User: The target is an S24 family peptidase from Halomonas.

Target sequence: MAPAPQLQGMCPEISWVQAGQWAEVCHVELDPESVNWYPRPPSASEQTFVLRVVGESMIPEYSPGTLIYVDPEKSAETGKDVIAVMTDTGEATFKRFIEEPGAGKMLKALNPAWKDPYLPINGNCRVIGVVVADMRMR

Starting binder: DKDVLKKYFKKRGMNISEEGIEVELPEKDEEKAEKIIEFLNKYIEKIFTPEFEEVRKVLKKYKVESVSIIYRAKSGKEITFRFFIN

Computed backbone of the complex, before any changes:
């Protein structure tokens, strides 16, 4: 059976495990009646999906529970926040993308208290999408 | 100018503050996820008319990186939807 039709103008919330699977097949199988759907931001591609932030690596900019919209069709640029998947574990991670001349590409945790906030990108991970919007409740 | 932005959003029943675009969230709907999502979708459609490209050009001219829509309920509950211009 073909994948269930995408809701027009809506983005599905997926799990972090499903985000890791995205890196291998550029596809996530969804049951549209069981997932949460959120309005698609302007200029976001139809492939945009939503993750709910866990952990504290990106505080105070992104608190746990914040919804982030990840567009896999956008290219990473310095200063944009991205989802990357670790090649060895398949685990998805949320970090800031930095590219410096001579130093190469890096992922940065935004939490000032984070141990080892920089991770060089050198074949150990793959950026799968760029955060284009977020939503949080207080 | 900033007056162009203020006029655009005022025409659509929205107020601009230094924190972003402010929208009042109806109290009785603030606890229902489905209603909050419907409300968000309504305002996204209201903002992103074909005329929005002129607003986007102004935002880019002033190097604005993001815009926030702040939905505030009288109870004090607040939802912030932020989107990046580039």
């Amino acid at each position: 059976m073909a994948p269930a039709p995408q809701l027009q103008g809506m983005c599905p919330e997926i799990s972090w495990v499903q985000a890791g699977q995205w890196a291998e097949v550029c596809h996530v199988e969804l049951d549209p009646e069981s997932v949460n759907w959120y309005p698609r931001p302007p200029s976001a591609s139809e492939q945009t999906f939503v993750l709910r932030v866990v952990g504290e690596s990106m505080i105070p900019e992104y608190s746990p529970g914040t919804l982030i919209y990840v567009d896999p069709e956008k290219s990473a640029e310095t200063g944009k926040d991205v989802i990357a998947v670790m090649t060895d574990t398949g685990e998805a991670t949320f970090k800031r993308f930095i590219e410096e001349p001579g130093a190469g590409k890096m992922l940065k945790a935004l939490n000032p208290a984070w141990k080892d906030p920089y991770l060089p990108i050198n074949g150990n991970c793959r950026v799968i999408g760029v955060v284009v919007a977020d939503m949080r409740m207080r | 100018d900033k007056d162009v932005l203020k006029k655009y959003f005022k025409k659509r029943g929205m107020n601009i503050s230094e924190e972003g675009i402010e929208v009042e969230l109806p109290e009785k709907d603030e606890e229902k996820a489905e209603k909050i999502i419907e409300f968000l979708n309504k305002y996204i459609e209201k903002i992103f008319t074909p005329e929005f490209e002129e607003v986007r050009k102004v935002l880019k001219k002033y190097k604005v990186e993001s815009v926030s829509i702040i939905y505030r309920a009288k109870s004090g509950k607040e939802i912030t939807f932020r989107f990046f211009i580039n």

Expert: Every structure and outcome here is a computed prediction, and none comes from measurement.

User: The first candidate changes the binder's F to Y at position 48, K to Y at 77 and T to R at 80. What happens?

Expert: F48 rests on target P42, K77 grazes target R138, and T80 pairs backbones with target R136. The candidate is predicted to bind worse, so the starting design stays. Y48 keeps its contact and Y77 meets target M137, but R80 puts a positive charge beside target R136. Repulsion may contribute, though no edit is isolated.

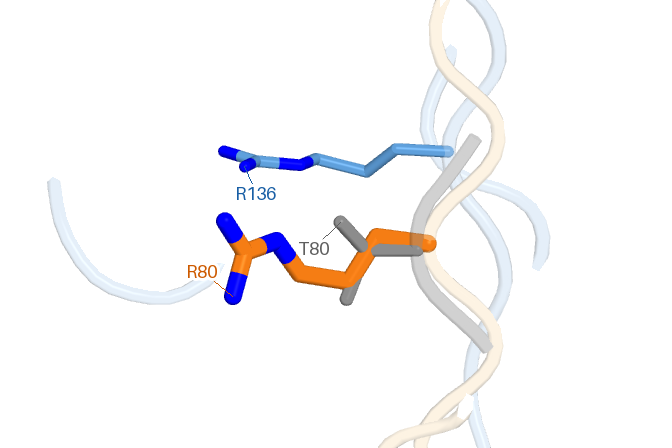
T to R at position 80 is shown with target R136, with the old side chain gray, the new one orange and the target blue. Each close-up shows one of several predicted models, with close polar atoms joined by dashes; the text counts only contacts that most of the models share.

User: What about I to A at position 21?

Expert: I21, in the binder's first strand, has no lasting target contact. The predicted gain is large, making this the best design so far. A21 has no lasting contact either, so the contacts don't explain the gain.

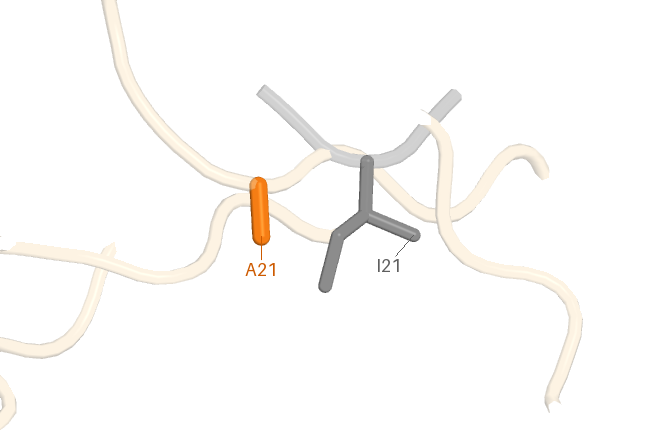
I to A at position 21 is shown with the old binder laid onto the new pose and no target residue close enough to draw.

User: Keeping A21, how does K to E at position 77 fare?

Expert: K77, in the third strand, only brushes target R138. This candidate is predicted to bind far worse and is dropped. An acid near arginine might look attractive, but E77 still only brushes it, leaving the loss unexplained.

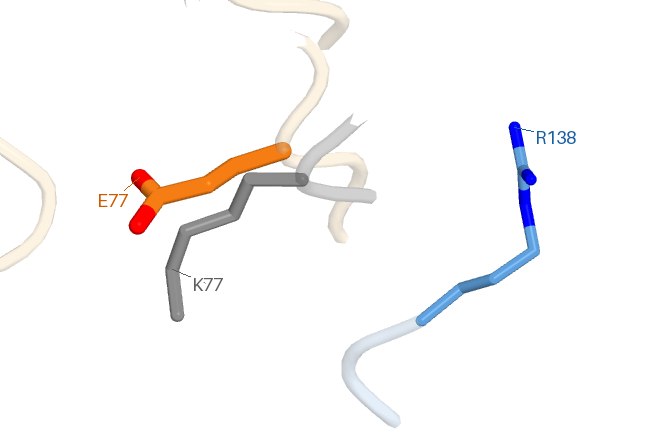
K to E at position 77 is shown with target R138.

User: And T to N at position 49?

Expert: T49 sits in a loop without consistently touching the target. Predicted binding is about the same, and T49 stays. N49 also makes no regular contact, which may be why the swap matters little.

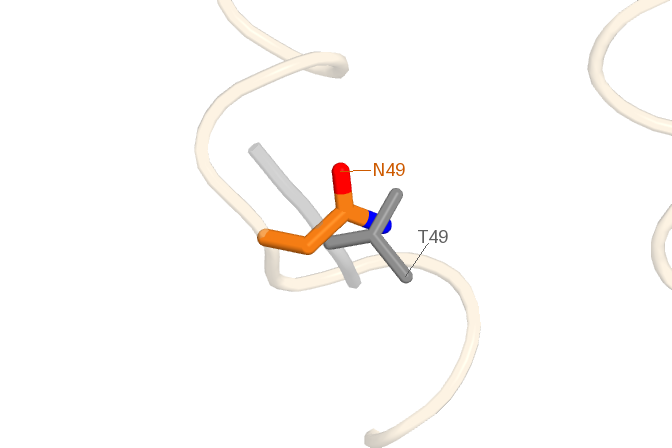
T to N at position 49 is shown with no target residue close enough to draw.

User: Next come L to K at position 40, F to W at 52 and R to Y at 56.

Expert: L40, in the second helix, lies against target P39 and M135. In the third helix, F52 has no stable contact and R56 skims target S43. A large predicted loss rules these edits out. K40 gives up the leucine's contacts, while W52 and Y56 only graze target P42 and S43, respectively. Lysine plausibly suits that nonpolar patch poorly, but the other edits may matter too.

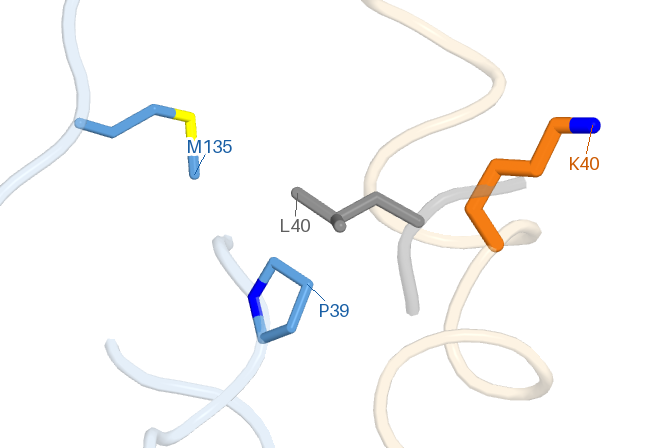
L to K at position 40 is shown with target P39 and M135.

User: What about L to Y at position 40, I to Q at 79 and F to Y at 81?

Expert: L40 touches target P39 and M135. In the third strand, I79 covers target M135 and M137, and F81 nestles among target P41, Y69, A133 and M135. The candidate is predicted to bind far worse and is discarded. No reliable bound arrangement emerges, perhaps because all three edits add polar groups to largely hydrophobic contacts.

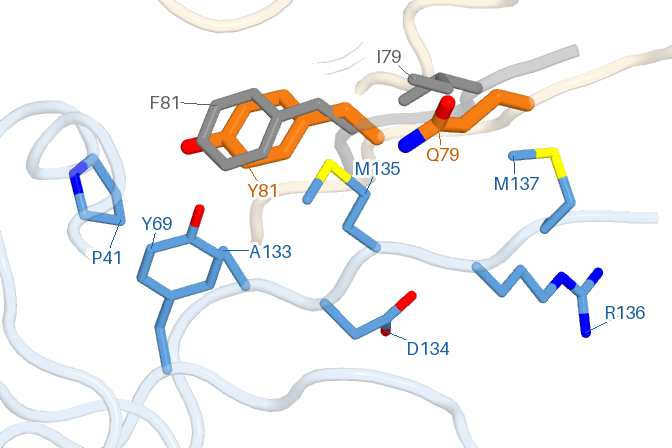
F to Y at position 81 and I to Q at 79 are shown with target residues including P41, Y69, M135 and M137.

User: How about G to T at position 20, F to Y at 52 and K to E at 77?

Expert: G20, in the first strand, and F52 lack lasting contacts, while K77 brushes target R138. This candidate is predicted to bind far better and becomes the best design so far. Y52 now rests on target P42, T20 makes no regular contact, and E77 only brushes target R138.

The binder also shifts. In its first helix, V4 gains target G9 and M10, and L5 gains target P39. In its second, I37, L40 and N41 release target Y38, M135 and P39, respectively. The new packing may explain the gain, but no single edit can be credited. Notably, E77 alone gives a predicted loss, so a favorable combination doesn't mean every edit helps.

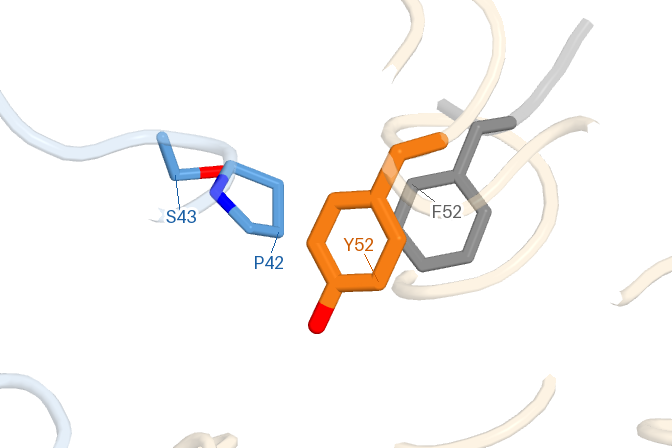
F to Y at position 52 is shown with target P42 and S43.

User: With those three carried forward, what about K to E at position 35, E to K at 78 and N to D at 86?

Expert: K35, in the second helix, has no stable contact. E78 holds target R138 through a salt bridge, packing and a backbone hydrogen bond, and terminal N86 grazes target K80. The predicted loss is large, so none is kept. K78 loses the salt bridge, a likely contributor, though its other contacts survive. E35 stays uninvolved, D86 grazes target K74, and the first helix loses some packing.

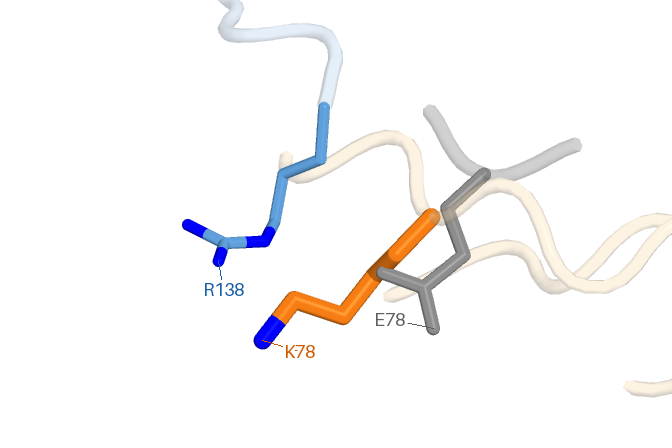
E to K at position 78 is shown with target R138.

User: What follows from Y to P at position 52, F to D at 81 and R to G at 82?

Expert: Y52 touches target P42, and F81 touches target P39 and M135. R82 forms salt bridges with target E61 and D134, also pairing backbones with the latter. The candidate is predicted to bind far worse and is dropped. It cannot be placed reliably. Proline may disturb the helix, while the other edits remove a hydrophobic ring and a complementary charge.

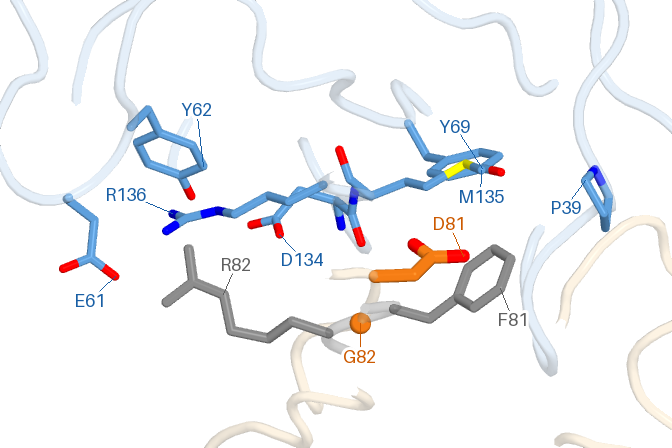
R to G at position 82 and F to D at 81 are laid onto the earlier pose, with target residues including P39, E61, D134 and M135.

User: And K to E at positions 10 and 46, with T to E at 49?

Expert: K10 and K46, in the first two helices, and loop residue T49 all lack lasting contacts. There is a large predicted loss, and the edits are set aside. Only E49 reaches the target, skimming P42. The binder shifts, trading the contacts of V4 and L5 for those of I37. The added negative charge might be responsible, but the local contacts don't show how.

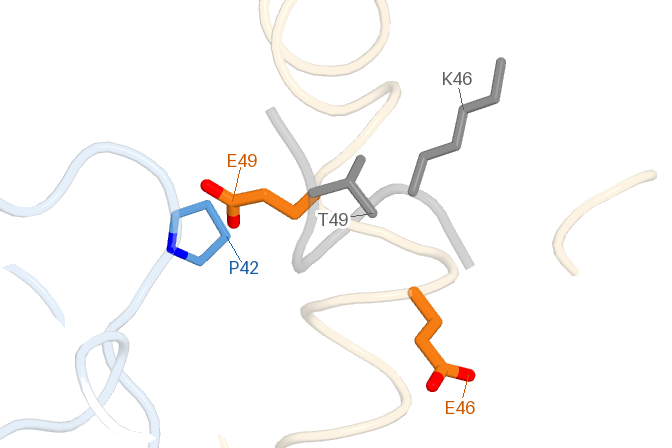
T to E at position 49 and K to E at 46 are shown with target P42.

User: What about R to L at position 12, E to Q at 77 and I to L at 79?

Expert: R12, in the first helix, grazes target M137, E77 brushes target R138, and I79 covers target M135 and M137. This candidate is predicted to bind far worse and isn't kept. Q77 and L79 retain their partners, while L12 has none. Binder V4 and L5 lose contacts as I37 and N41 gain them, an exchange that may be unfavorable.

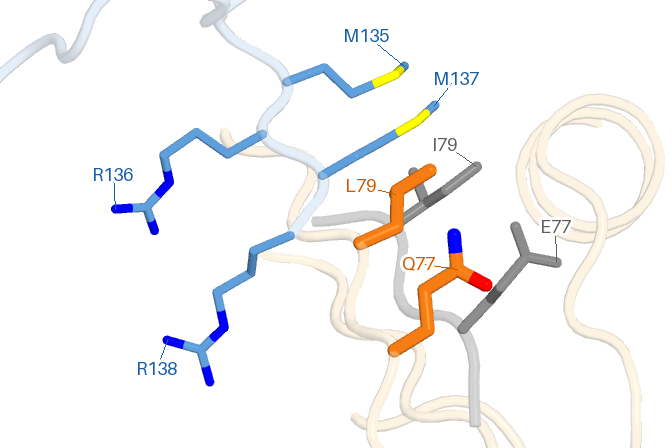
I to L at position 79 and E to Q at 77 are shown with target M135 through R138.

User: How do Y to F at position 8, I to V at 79 and F to N at 84 fare?

Expert: Y8, in the first helix, lies against target Y38, P39 and M135, and I79 against target M135 and M137. F84 covers target V131, V132 and A133, pairing backbones with V132. The edits bring a large predicted loss and are dropped. No dependable placement emerges, possibly because the smaller side chains leave too little packing.

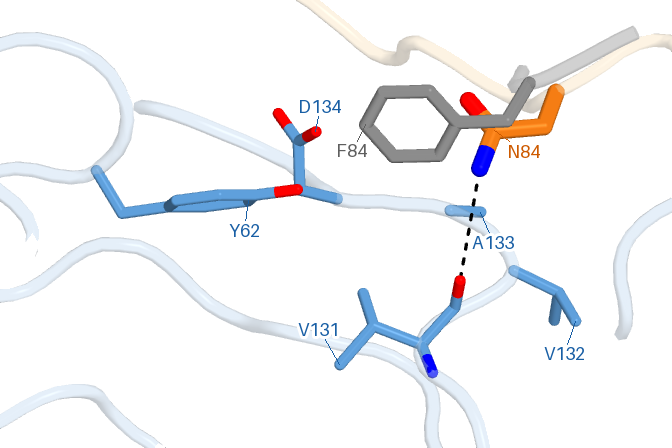
F to N at position 84 is shown with target Y62 and V131 through D134.

User: What does F to L at position 48 do alone?

Expert: F48 reaches from a loop to target P42. The candidate is predicted to bind far worse, so F48 stays. L48 still touches that proline, but the binder shifts and its V4 and L5 lose their contacts. The aromatic ring may help hold the binder's orientation.

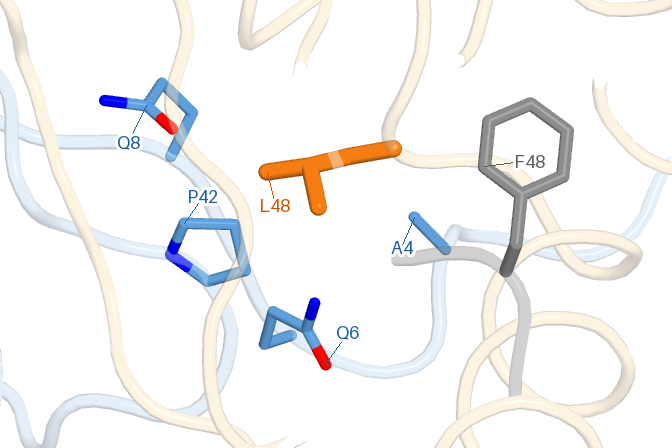
F to L at position 48 is shown with target A4, Q6, Q8 and P42, with the old binder laid onto the new pose.

User: And F to I at position 48, F to Q at 83 and F to L at 84?

Expert: F48 touches target P42, F83 touches target P41 and P42, and F84 covers target V131 through A133. The predicted loss is large, and all three phenylalanines stay. I48 keeps its partner, Q83 trades target P41 for a hydrogen bond to the target's V132 backbone, and L84 loses target A133. The binder shifts, again releasing its V4 and L5 contacts. The new bond probably cannot replace the lost packing.

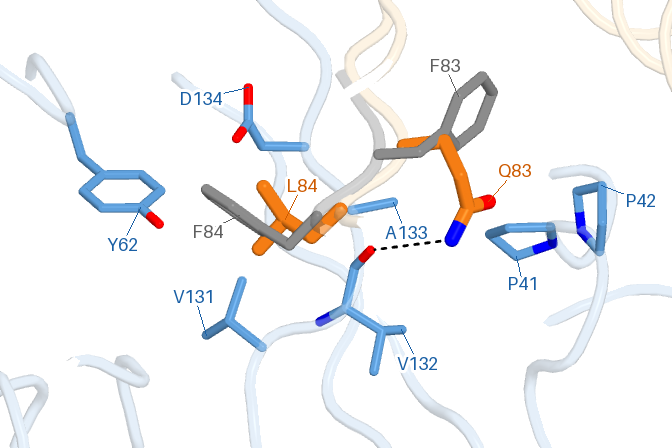
F to L at position 84 and F to Q at 83 are shown with target residues including P41, P42, V132 and A133.

User: What about R to L at position 82?

Expert: R82, in the third strand, bridges target E61 and D134. This single edit is predicted to bind far worse and is rejected. The binder has no trustworthy placement, suggesting that this acidic patch needs the charge pairing that leucine cannot offer.

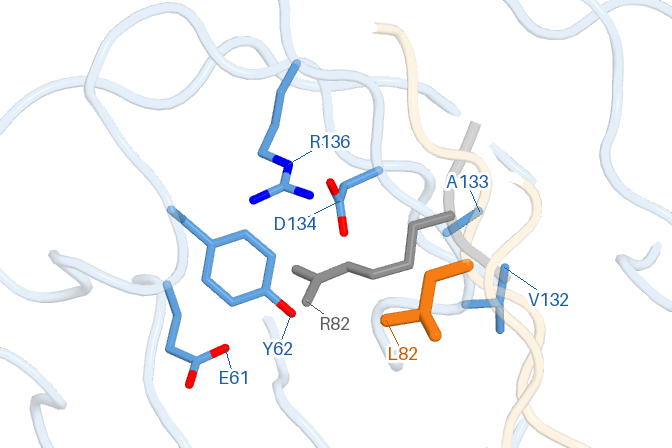
R to L at position 82 is shown with target residues including E61 and D134.

User: How about K to E at position 7, Y to I at 52 and R to H at 82?

Expert: K7, in the first helix, has no regular contact, Y52 rests on target P42, and R82 pairs with both target acids. A large predicted loss leaves the best design so far unchanged. The complex is too uncertain to read. Histidine, shorter and mostly neutral, probably replaces arginine poorly, though its effect isn't isolated.

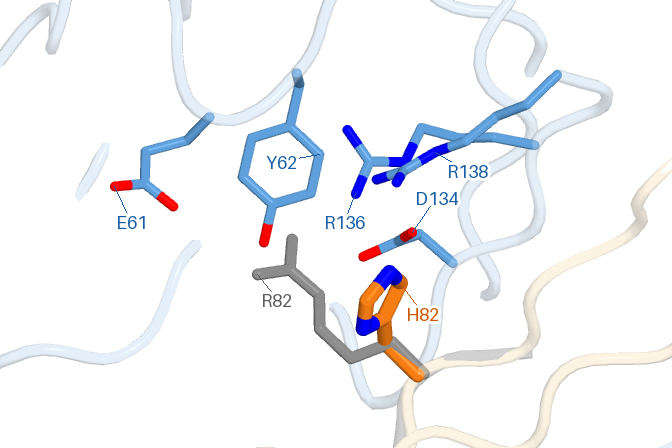
R to H at position 82 is shown with target residues including E61, Y62 and D134.

User: And Y to F at position 52, G to Q at 76 and R to Y at 82?

Expert: Y52 touches target P42, G76 in the third strand skims target R138, and R82 bridges target E61 and D134. The candidate is predicted to bind far worse and is dropped. It has no reliable placement, like every candidate lacking R82. Losing the salt bridges is a plausible cause, though the other edits may contribute.

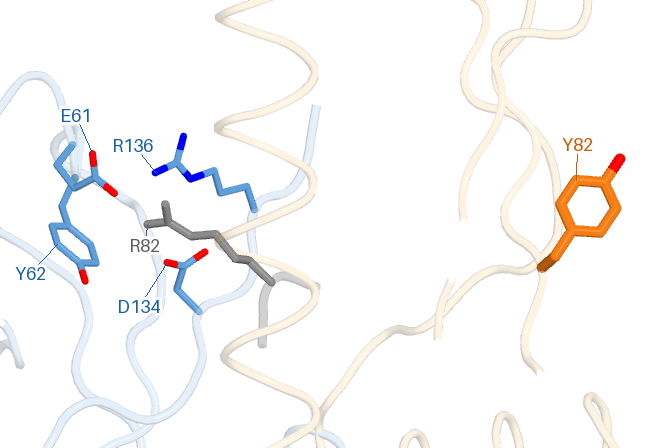
R to Y at position 82 is laid onto the earlier pose, with target E61, Y62, D134 and R136.

User: What about E to L at position 77, E to D at 78 and F to Y at 83?

Expert: E77 brushes target R138, E78 forms a salt bridge with it, and F83 lies on target P41 and P42. This candidate is predicted to bind worse and isn't kept. L77 gains packing against target M137 and R138, and Y83 keeps both prolines, but D78 retains only its backbone bond. Aspartate may be too short to preserve the salt bridge.

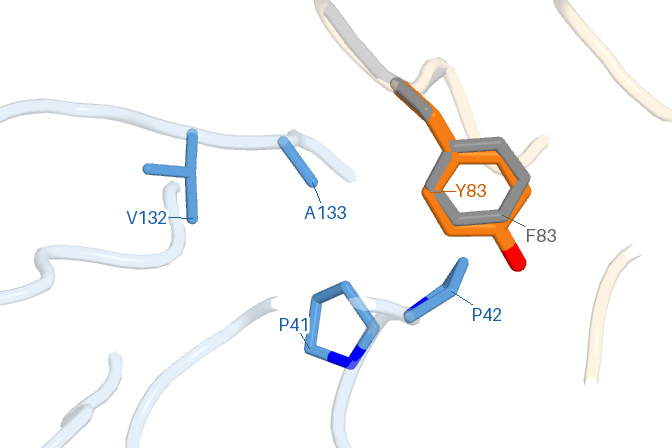
F to Y at position 83 is shown with target P41, P42, V132 and A133.

User: Which design is best overall?

Expert: It carries G to T at position 20, I to A at 21, F to Y at 52 and K to E at 77. It is predicted to bind far better than the start, with a confidently modelled interface.

Final binder: DKDVLKKYFKKRGMNISEETAEVELPEKDEEKAEKIIEFLNKYIEKIFTPEYEEVRKVLKKYKVESVSIIYRAKSGEEITFRFFIN

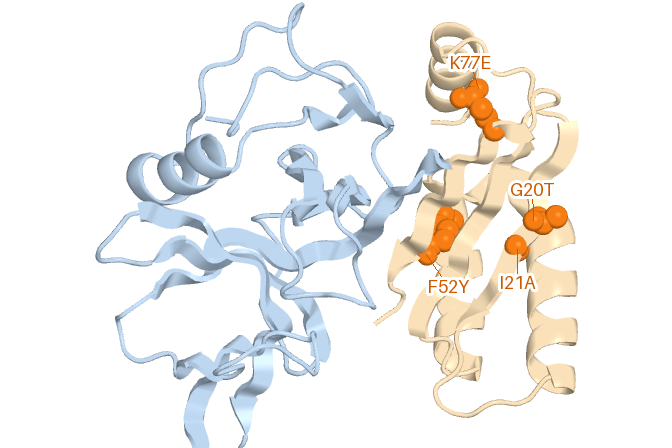
The whole complex shows the target in pale blue and the binder in pale orange, with side chains that differ from the start as orange spheres.

User: What does this target want from a binder?

Expert: The predictions favor a strand whose positions 78, 80, 82 and 84 pair backbones with target R138, R136, D134 and V132. They favor arginine at 82 for target E61 and D134, and glutamate at 78 for target R138. Hydrophobic side chains complete the strand: I79 against target M135 and M137, F81 against target P39 and M135, and F84 against target V131 through A133.

The favored design also surrounds target P42 with aromatic F48, Y52 and F83, and sets V4, L5 and Y8 against the patch around target M10 and P39. Alanine is preferred at binder position 21, despite lacking a lasting contact.

Single edits argue against leucine at binder positions 48 and 82. Combined edits suggest, less firmly, avoiding positive charge at 78 or 80, a shorter acid at 78, and smaller or more polar replacements for the strand's hydrophobic residues.